# Mutating a nanobody against a STAS/SEC14 domain-containing protein

The target is a bacterial STAS/SEC14 domain-containing protein, possibly one domain of it: MPITSHIDKAKDLTIFKVTGVLSFDIALPVVKAFYDGDPTMHVLWDLTDTTDVQFTSEEVLSIVRFKPRYEGKRDLGKTAFVAQKDVLFGLSRMFEIQSGIEEAPYPIMVFRSLYEAHQWLDES

The starting nanobody, numbered sequentially along its chain: QVQLVESGGGLVQPGGSLRLSCAASGFTGRIVIMGWYRQAPGKQRELVARFSSRGNIDYADSVKGRFTISGDNAKNTVYLQMNSLKPEDTAVYYCNAYELEGGPNPDFDEYWGQGTQVTVSS

Backbone model:
Amino acid sequence: MPITSHIDKAKDLTIFKVTGVLSFDIALPVVKAFYDGDPTMHVLWDLTDTTDVQFTSEEVLSIVRFKPRYEGKRDLGKTAFVAQKDVLFGLSRMFEIQSGIEEAPYPIMVFRSLYEAHQWLDES
Amino acid sequence: QVQLVESGGGLVQPGGSLRLSCAASGFTGRIVIMGWYRQAPGKQRELVARFSSRGNIDYADSVKGRFTISGDNAKNTVYLQMNSLKPEDTAVYYCNAYELEGGPNPDFDEYWGQGTQVTVSS
Repeated sequence: MPITSHIDKAKDLTIFKVTGVLSFDIALPVVKAFYDGDPTMHVLWDLTDTTDVQFTSEEVLSIVRFKPRYEGKRDLGKTAFVAQKDVLFGLSRMFEIQSGIEEAPYPIMVFRSLYEAHQWLDES
Repeated sequence: QVQLVESGGGLVQPGGSLRLSCAASGFTGRIVIMGWYRQAPGKQRELVARFSSRGNIDYADSVKGRFTISGDNAKNTVYLQMNSLKPEDTAVYYCNAYELEGGPNPDFDEYWGQGTQVTVSS
């Protein structure tokens, strides 16, 4: 399974760790299951072992425009991505497409270290 | 109107085999994920096996080594070969699919079949 998850209930945080390639077909069922269940307020995508991020523009737009919406599931929740330099290009393209759409109701940040991401997730 | 049609369910003895199939029709976009879920009485629906158009395959731990998912890309059909069946595999098996519609307003939709009963009983 290229995506594993861990829930830290004390911090209201779900950590998705990705090994190998992060792509639409791998991510979509995981994201949908997260929102269909009891989503935590905060999310951390640990991409430190991710080798590539592969989404087409259509795939990114379909997620952002998703007909069943995730409204109210994570009000004021934070989403952090932790990635190495060689993966940042794929993330930049994904966020460029997303920025053409109204922002989600929660902040999204990219970090190069897990330590910095956890510091940000713990801030008020 | 997208339709997912399951077939191949039935009654089988423990240790036996069944092959389920699911055919998708009526879609206007591209089917990107197809798979099987199951629901036993009084239990939550759970993933059994899932196959993507990129060739990724995912199995529940409880069926690894006994079940095999495969696809026929030309027919938009997915199969589930179920070997070494156990009474615990008794459930309604549901086909599931995700469709991606391209074009100026890309979107995706999820579809479910009506289910096919699998009963493993001695």

All structures and binding effects here are computational predictions, with no experimental measurements behind them.

1. Problem: The binder's Y98 rests against target L28 and K32, and its F108 against target L28, S62 and F66. What does Y98F+F108I do in CDR3? Solution: The calculation has no real preference, so the starting design remains the parent sequence, on which variants are built. F98 keeps the tyrosine's contacts, I108 trades target F66 for F24, and binder I33 picks up target L28. The tyrosine hydroxyl looks dispensable, although the mutations could offset each other.

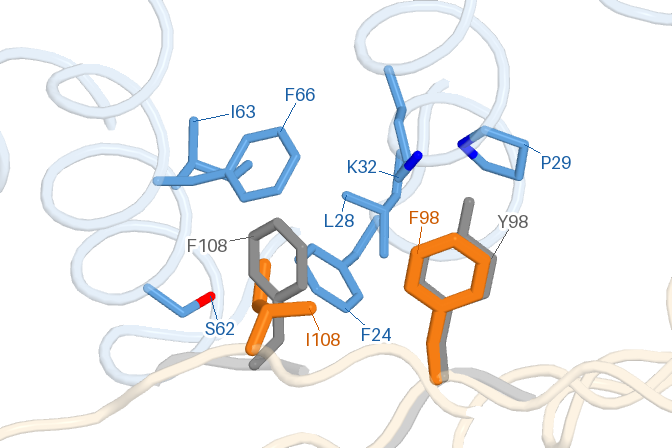
Y98F+F108I, with old side chains in gray, new ones in orange and target residues, including F24, L28, K32 and F66, in blue. Only one of the repeated predictions is pictured each time, with dashes for its possible hydrogen bonds; some don't hold up in repeat predictions, and the text doesn't count them.

2. Problem: In CDR2, the binder's R54 forms salt bridges with target D25 and E59 and a hydrogen bond to the backbone of target Q54. How does R54G+F108M fare, which also replaces the ring lying against target L28, S62 and F66? Solution: This variant is strongly disfavored by the calculation and is dropped. No reliable binding geometry emerges. Losing both charge pairing and aromatic packing is a plausible cause, but their shares cannot be separated.

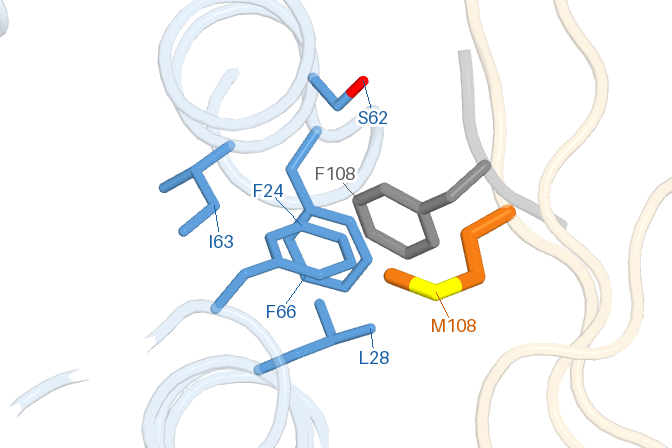
The F108M mutation beside target F24, L28, S62, I63 and F66.

3. Problem: The binder's I33, in CDR1, sits against target D25 and P29. What happens with I33R? Solution: The variant is predicted to bind much more weakly, and I33 stays. The complex cannot be modelled with confidence. Arginine could in principle pair with target D25, but it is probably too long for this spot.

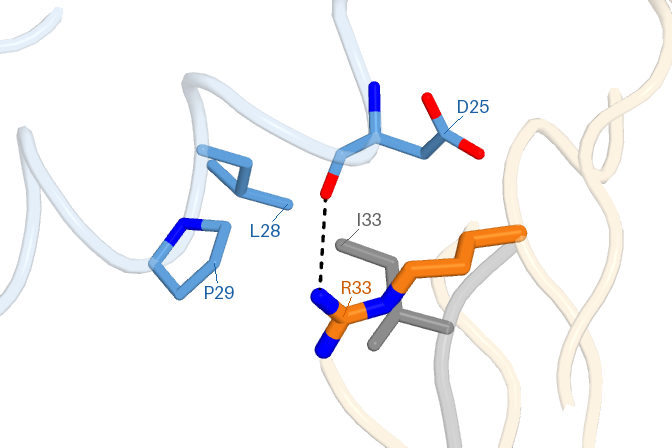
I33R with target D25, L28 and P29.

4. Problem: In CDR2, the binder's S52 touches target D25 and hydrogen-bonds to it. How does S52K compare? Solution: Much weaker binding is predicted, so the parent sequence is unchanged. There is no trustworthy structure to inspect, but a small hydroxyl likely fits close to the aspartate where a long lysine cannot, despite its complementary charge.

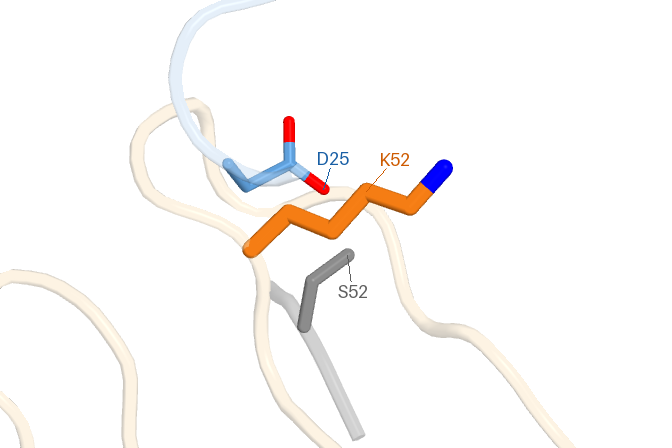
S52K next to target D25.

5. Problem: In the binder's CDR3, G102 only grazes target E58, while D107 brushes target S62 and R65. What comes of G102E+D107E? Solution: The pair is favored by the calculation, and this variant becomes the parent sequence. E102 now lies against target E58, and E107 makes slight contact with target S62. Added packing may help, but it also brings two negative charges together, so the contacts do not readily explain the gain.

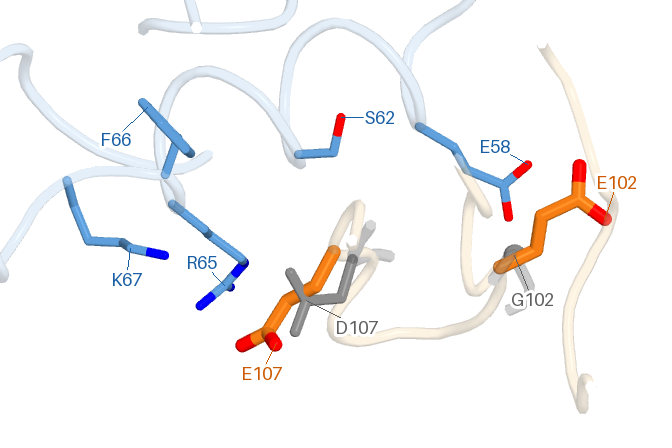
G102E+D107E among target E58, S62, R65, F66 and K67.

6. Problem: The binder's Y98 now covers target L28, P29 and K32, and its E102 adjoins target E58. What is the effect of Y98N+E102T? Solution: The calculation strongly disfavors the variant, and neither mutation is kept. It yields no dependable placement on the target. A small polar asparagine probably cannot replace the ring's broad packing surface, though E102T may contribute too.

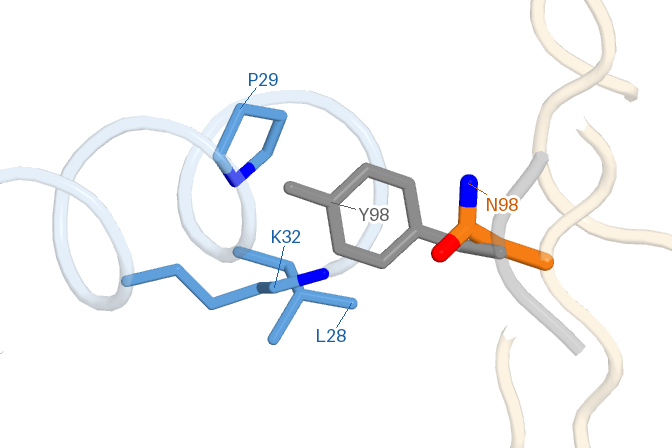
The Y98N mutation facing target L28, P29 and K32.

7. Problem: The binder's E110, in CDR3, forms a salt bridge with target K32 and lies near target D36, while its Y98 meets target L28, P29 and K32. Where does Y98L+E110D lead? Solution: Predicted binding is far weaker, and the parent sequence stands. How the variant would sit is uncertain. Removing the ring while shortening the acid may weaken both contacts with target K32.

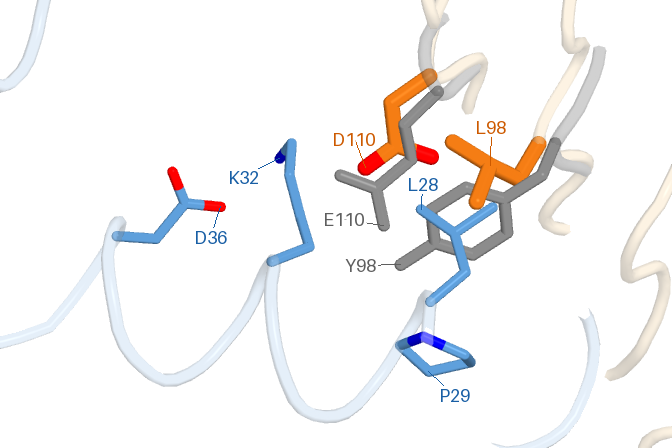
Y98L+E110D overlaid on the parent sequence's pose, with target L28, P29, K32 and D36.

8. Problem: In CDR3, the binder's G103 makes a backbone hydrogen bond to target E58, and its P106 leans on target E58 and L61. What does G103R+P106R do? Solution: It is heavily disfavored by the calculation and discarded. No convincing complex results, even with positive charges introduced near an acidic residue. Glycine's unusual backbone freedom and proline's rigidity may be needed to shape this loop.

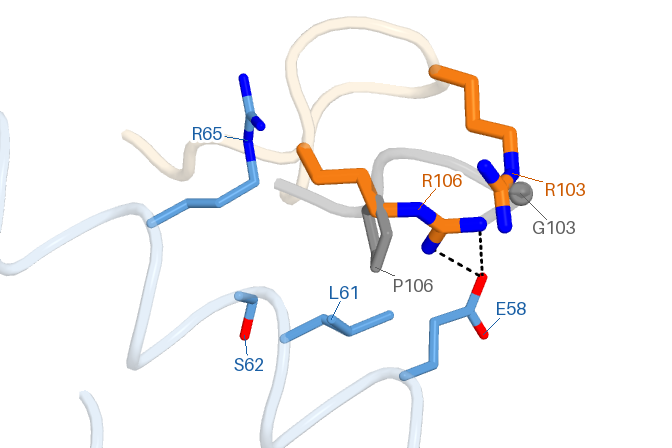
G103R+P106R alongside target E58, L61, S62 and R65.

9. Problem: The binder's D58, in CDR2, has no consistent target contact at this point, whereas its Y98 touches target L28, P29 and K32. How does D58E+Y98F perform? Solution: This variant is predicted to bind more tightly and becomes the parent sequence. F98 preserves the ring's contacts, binder E58 just reaches target M1 and P2, and binder E107 gains a salt bridge with target R65. The longer acid or the less polar ring could be responsible, but neither is tested alone.

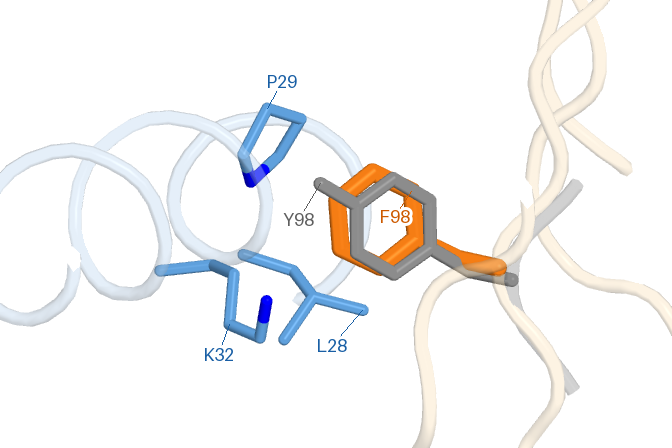
The Y98F mutation against target L28, P29 and K32.

10. Problem: With the binder's F98 spanning target L28, P29 and K32, what follows from F98V? Solution: Valine is disfavored by the calculation, so F98 is retained. V98 only skims target L28. Binder F108 gains target F24, but binder I33, L100 and E110 lose packing against target L28, F24 and K32, respectively. Valine seems too short to fill the space, which may unsettle its neighbors.

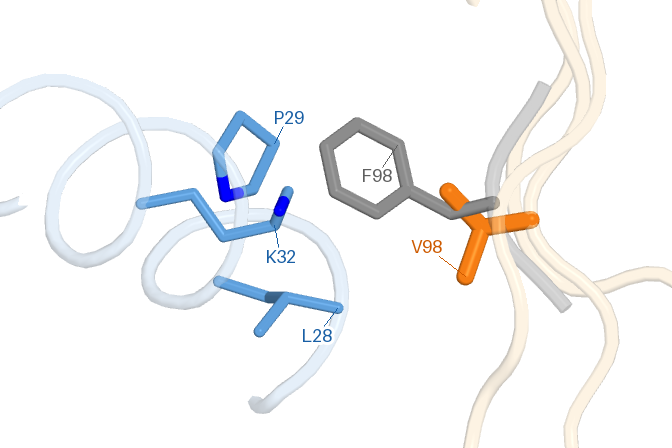
F98V near target L28, P29 and K32.

11. Problem: The binder's R50, in CDR2, lies against target P29. What difference does R50H make? Solution: The variant is predicted to bind more weakly and is set aside. H50 still touches target P29, so the contacts leave the loss unexplained.

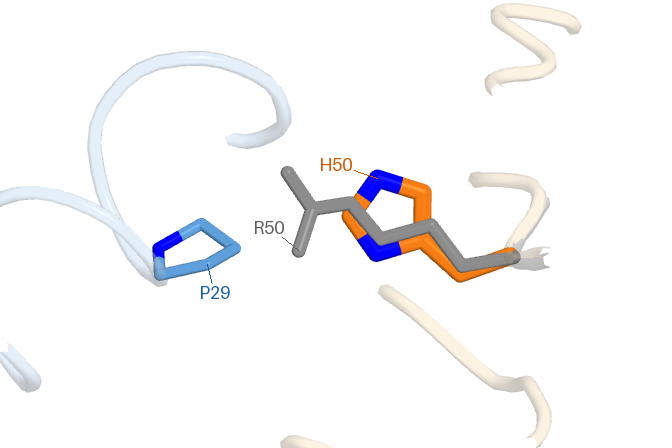
R50H beside target P29.

12. Problem: The binder's I33 now contacts target D25, L28 and P29. What happens when I33V shortens it by a carbon? Solution: Much tighter binding is predicted, and the mutation joins the parent sequence. V33 keeps only target P29, but binder V32 gains packing with target D25, binder L100 meets target E59, and binder R54 hydrogen-bonds to target Q54. Target R65 loses a backbone hydrogen bond with binder P106 and its salt bridge with binder E107. The smaller side chain may let the surrounding loops settle into a better fit.

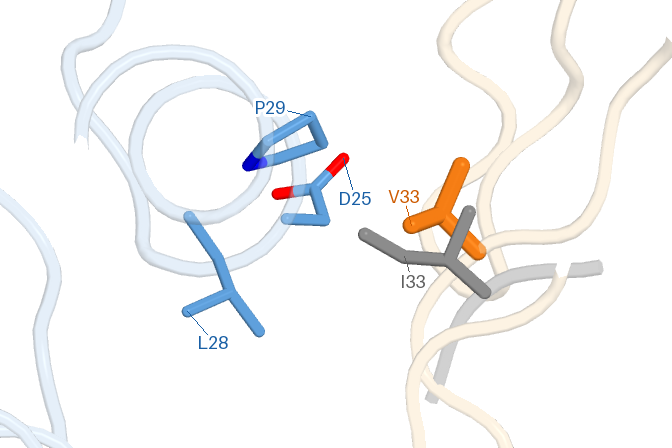
I33V with target D25, L28 and P29.

13. Problem: The binder's F98 ring still rests on target L28, P29 and K32. How does F98L compare? Solution: The calculation strongly disfavors leucine, and phenylalanine stays. L98 touches the same residues, while binder E58 loses target P2 and binder F108 loses target I63. A flat aromatic shape appears to matter beyond hydrophobicity, although the contacts hardly explain so large a penalty.

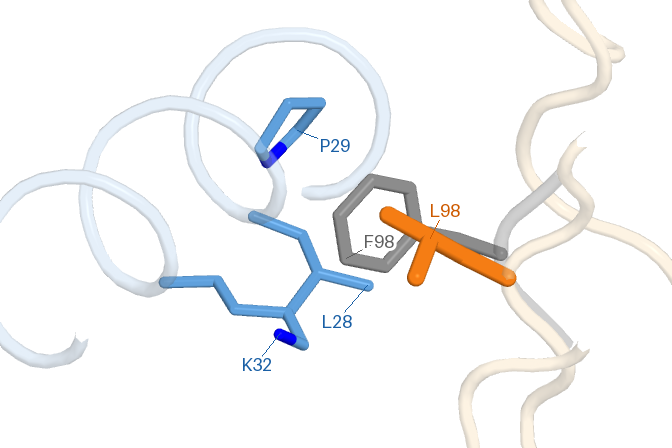
F98L facing target L28, P29 and K32.

14. Problem: The binder's G103 backbone bonds to target E58, and its P106 contacts target E58 and L61. What is the result of G103V+P106K? Solution: The variant is predicted to bind far more weakly and is not carried forward. V103 has no stable target contact, and K106 retains only target L61. Despite some new packing elsewhere, binder N105 loses its hydrogen bond to target R65 and binder L100 leaves target E59. This again suggests a loop shape that depends on the glycine, the proline or both.

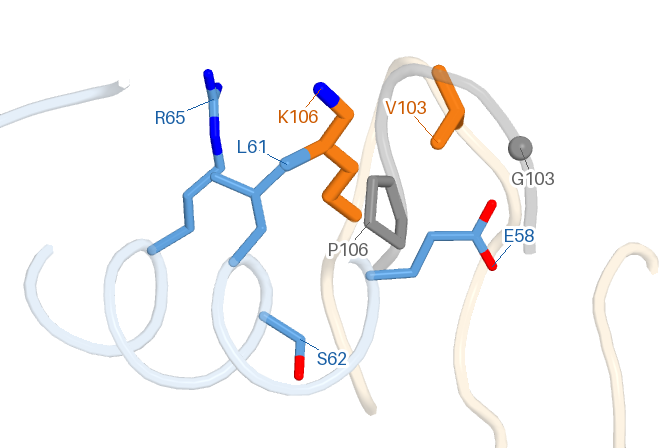
G103V+P106K among target E58, L61, S62 and R65.

15. Problem: The binder's E107 lightly touches target S62, while its E110 pairs with target K32 close to the like charge of target D36. What does E107V+E110L bring? Solution: It is sharply disfavored by the calculation, so both glutamates remain. No binding arrangement is predicted with confidence. Losing the salt bridge may outweigh any relief from repulsion, though E107V could share the blame.

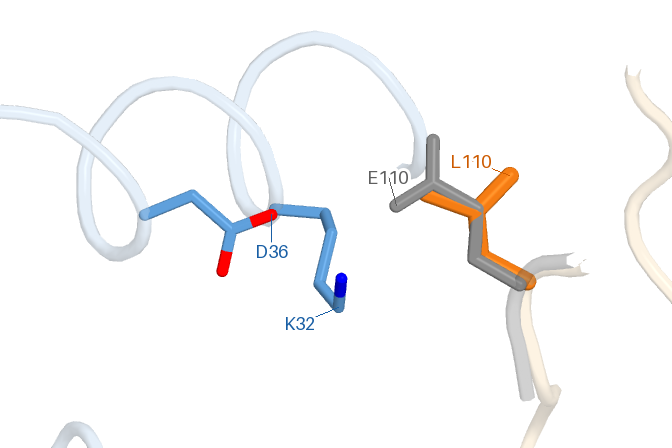
The E110L mutation overlaid on the parent sequence's pose, with target K32 and D36.

16. Problem: The binder's R54 now lies along target S23 and D25, forming a salt bridge with the latter and a hydrogen bond with target Q54. How does R54Y fare? Solution: Weaker binding is predicted, and arginine is kept. Y54 touches target D25 and hydrogen-bonds to target E59, while CDR3 contacts rearrange around target E59, S62 and R65. A neutral hydrogen bond probably does not make up for the lost charge pair.

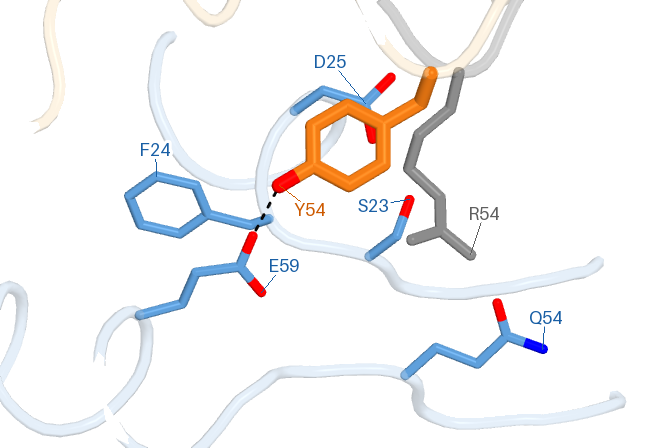
R54Y with target S23, F24, D25, Q54 and E59.

The best design overall carries I33V+D58E+Y98F+G102E+D107E. Its interface is confidently modelled, and it is predicted to bind much more tightly than the starting nanobody.

Its sequence: QVQLVESGGGLVQPGGSLRLSCAASGFTGRIVVMGWYRQAPGKQRELVARFSSRGNIEYADSVKGRFTISGDNAKNTVYLQMNSLKPEDTAVYYCNAFELEEGPNPEFDEYWGQGTQVTVSS

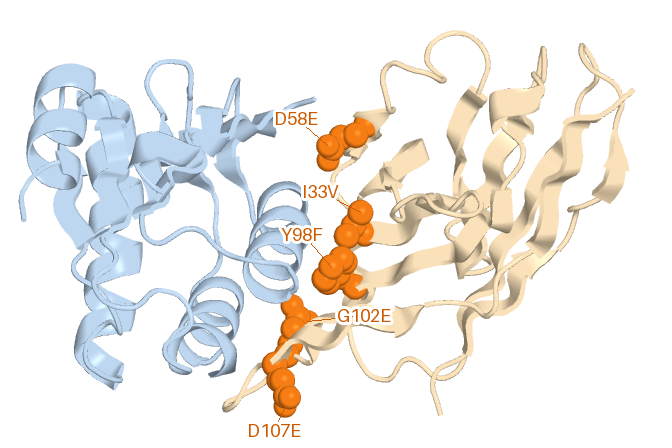
The whole final complex, with the target in pale blue, the binder in pale orange and side chains that differ from the start as orange spheres.

What does this target want from a binder? The predictions favor aromatic packing around target L28, with binder F98 extending to target P29 and K32, and binder F108 to target F24, S62, I63 and F66. Every non-aromatic replacement tried at binder position 98 is disfavored, whereas position 108 may tolerate isoleucine. Against target P29, the preference is for a compact valine at binder position 33 and arginine over histidine at 50.

Polar contacts surround this patch. In the favored design, binder S52, R54 and N56 converge on target D25, while binder E110 pairs with target K32 and binder R30 with target E59. Binder G103, N105 and P106 hold CDR3 against target E58, R65 and L61. Glutamates at binder positions 58, 102 and 107 appear in favored variants, but their individual contributions are unresolved.

The predictions argue against long cationic side chains at binder positions 33 and 52, replacing binder G103 and P106 together, and giving up the salt bridges to target D25 and K32. On this surface, a complementary charge appears useful only where the side chain also fits.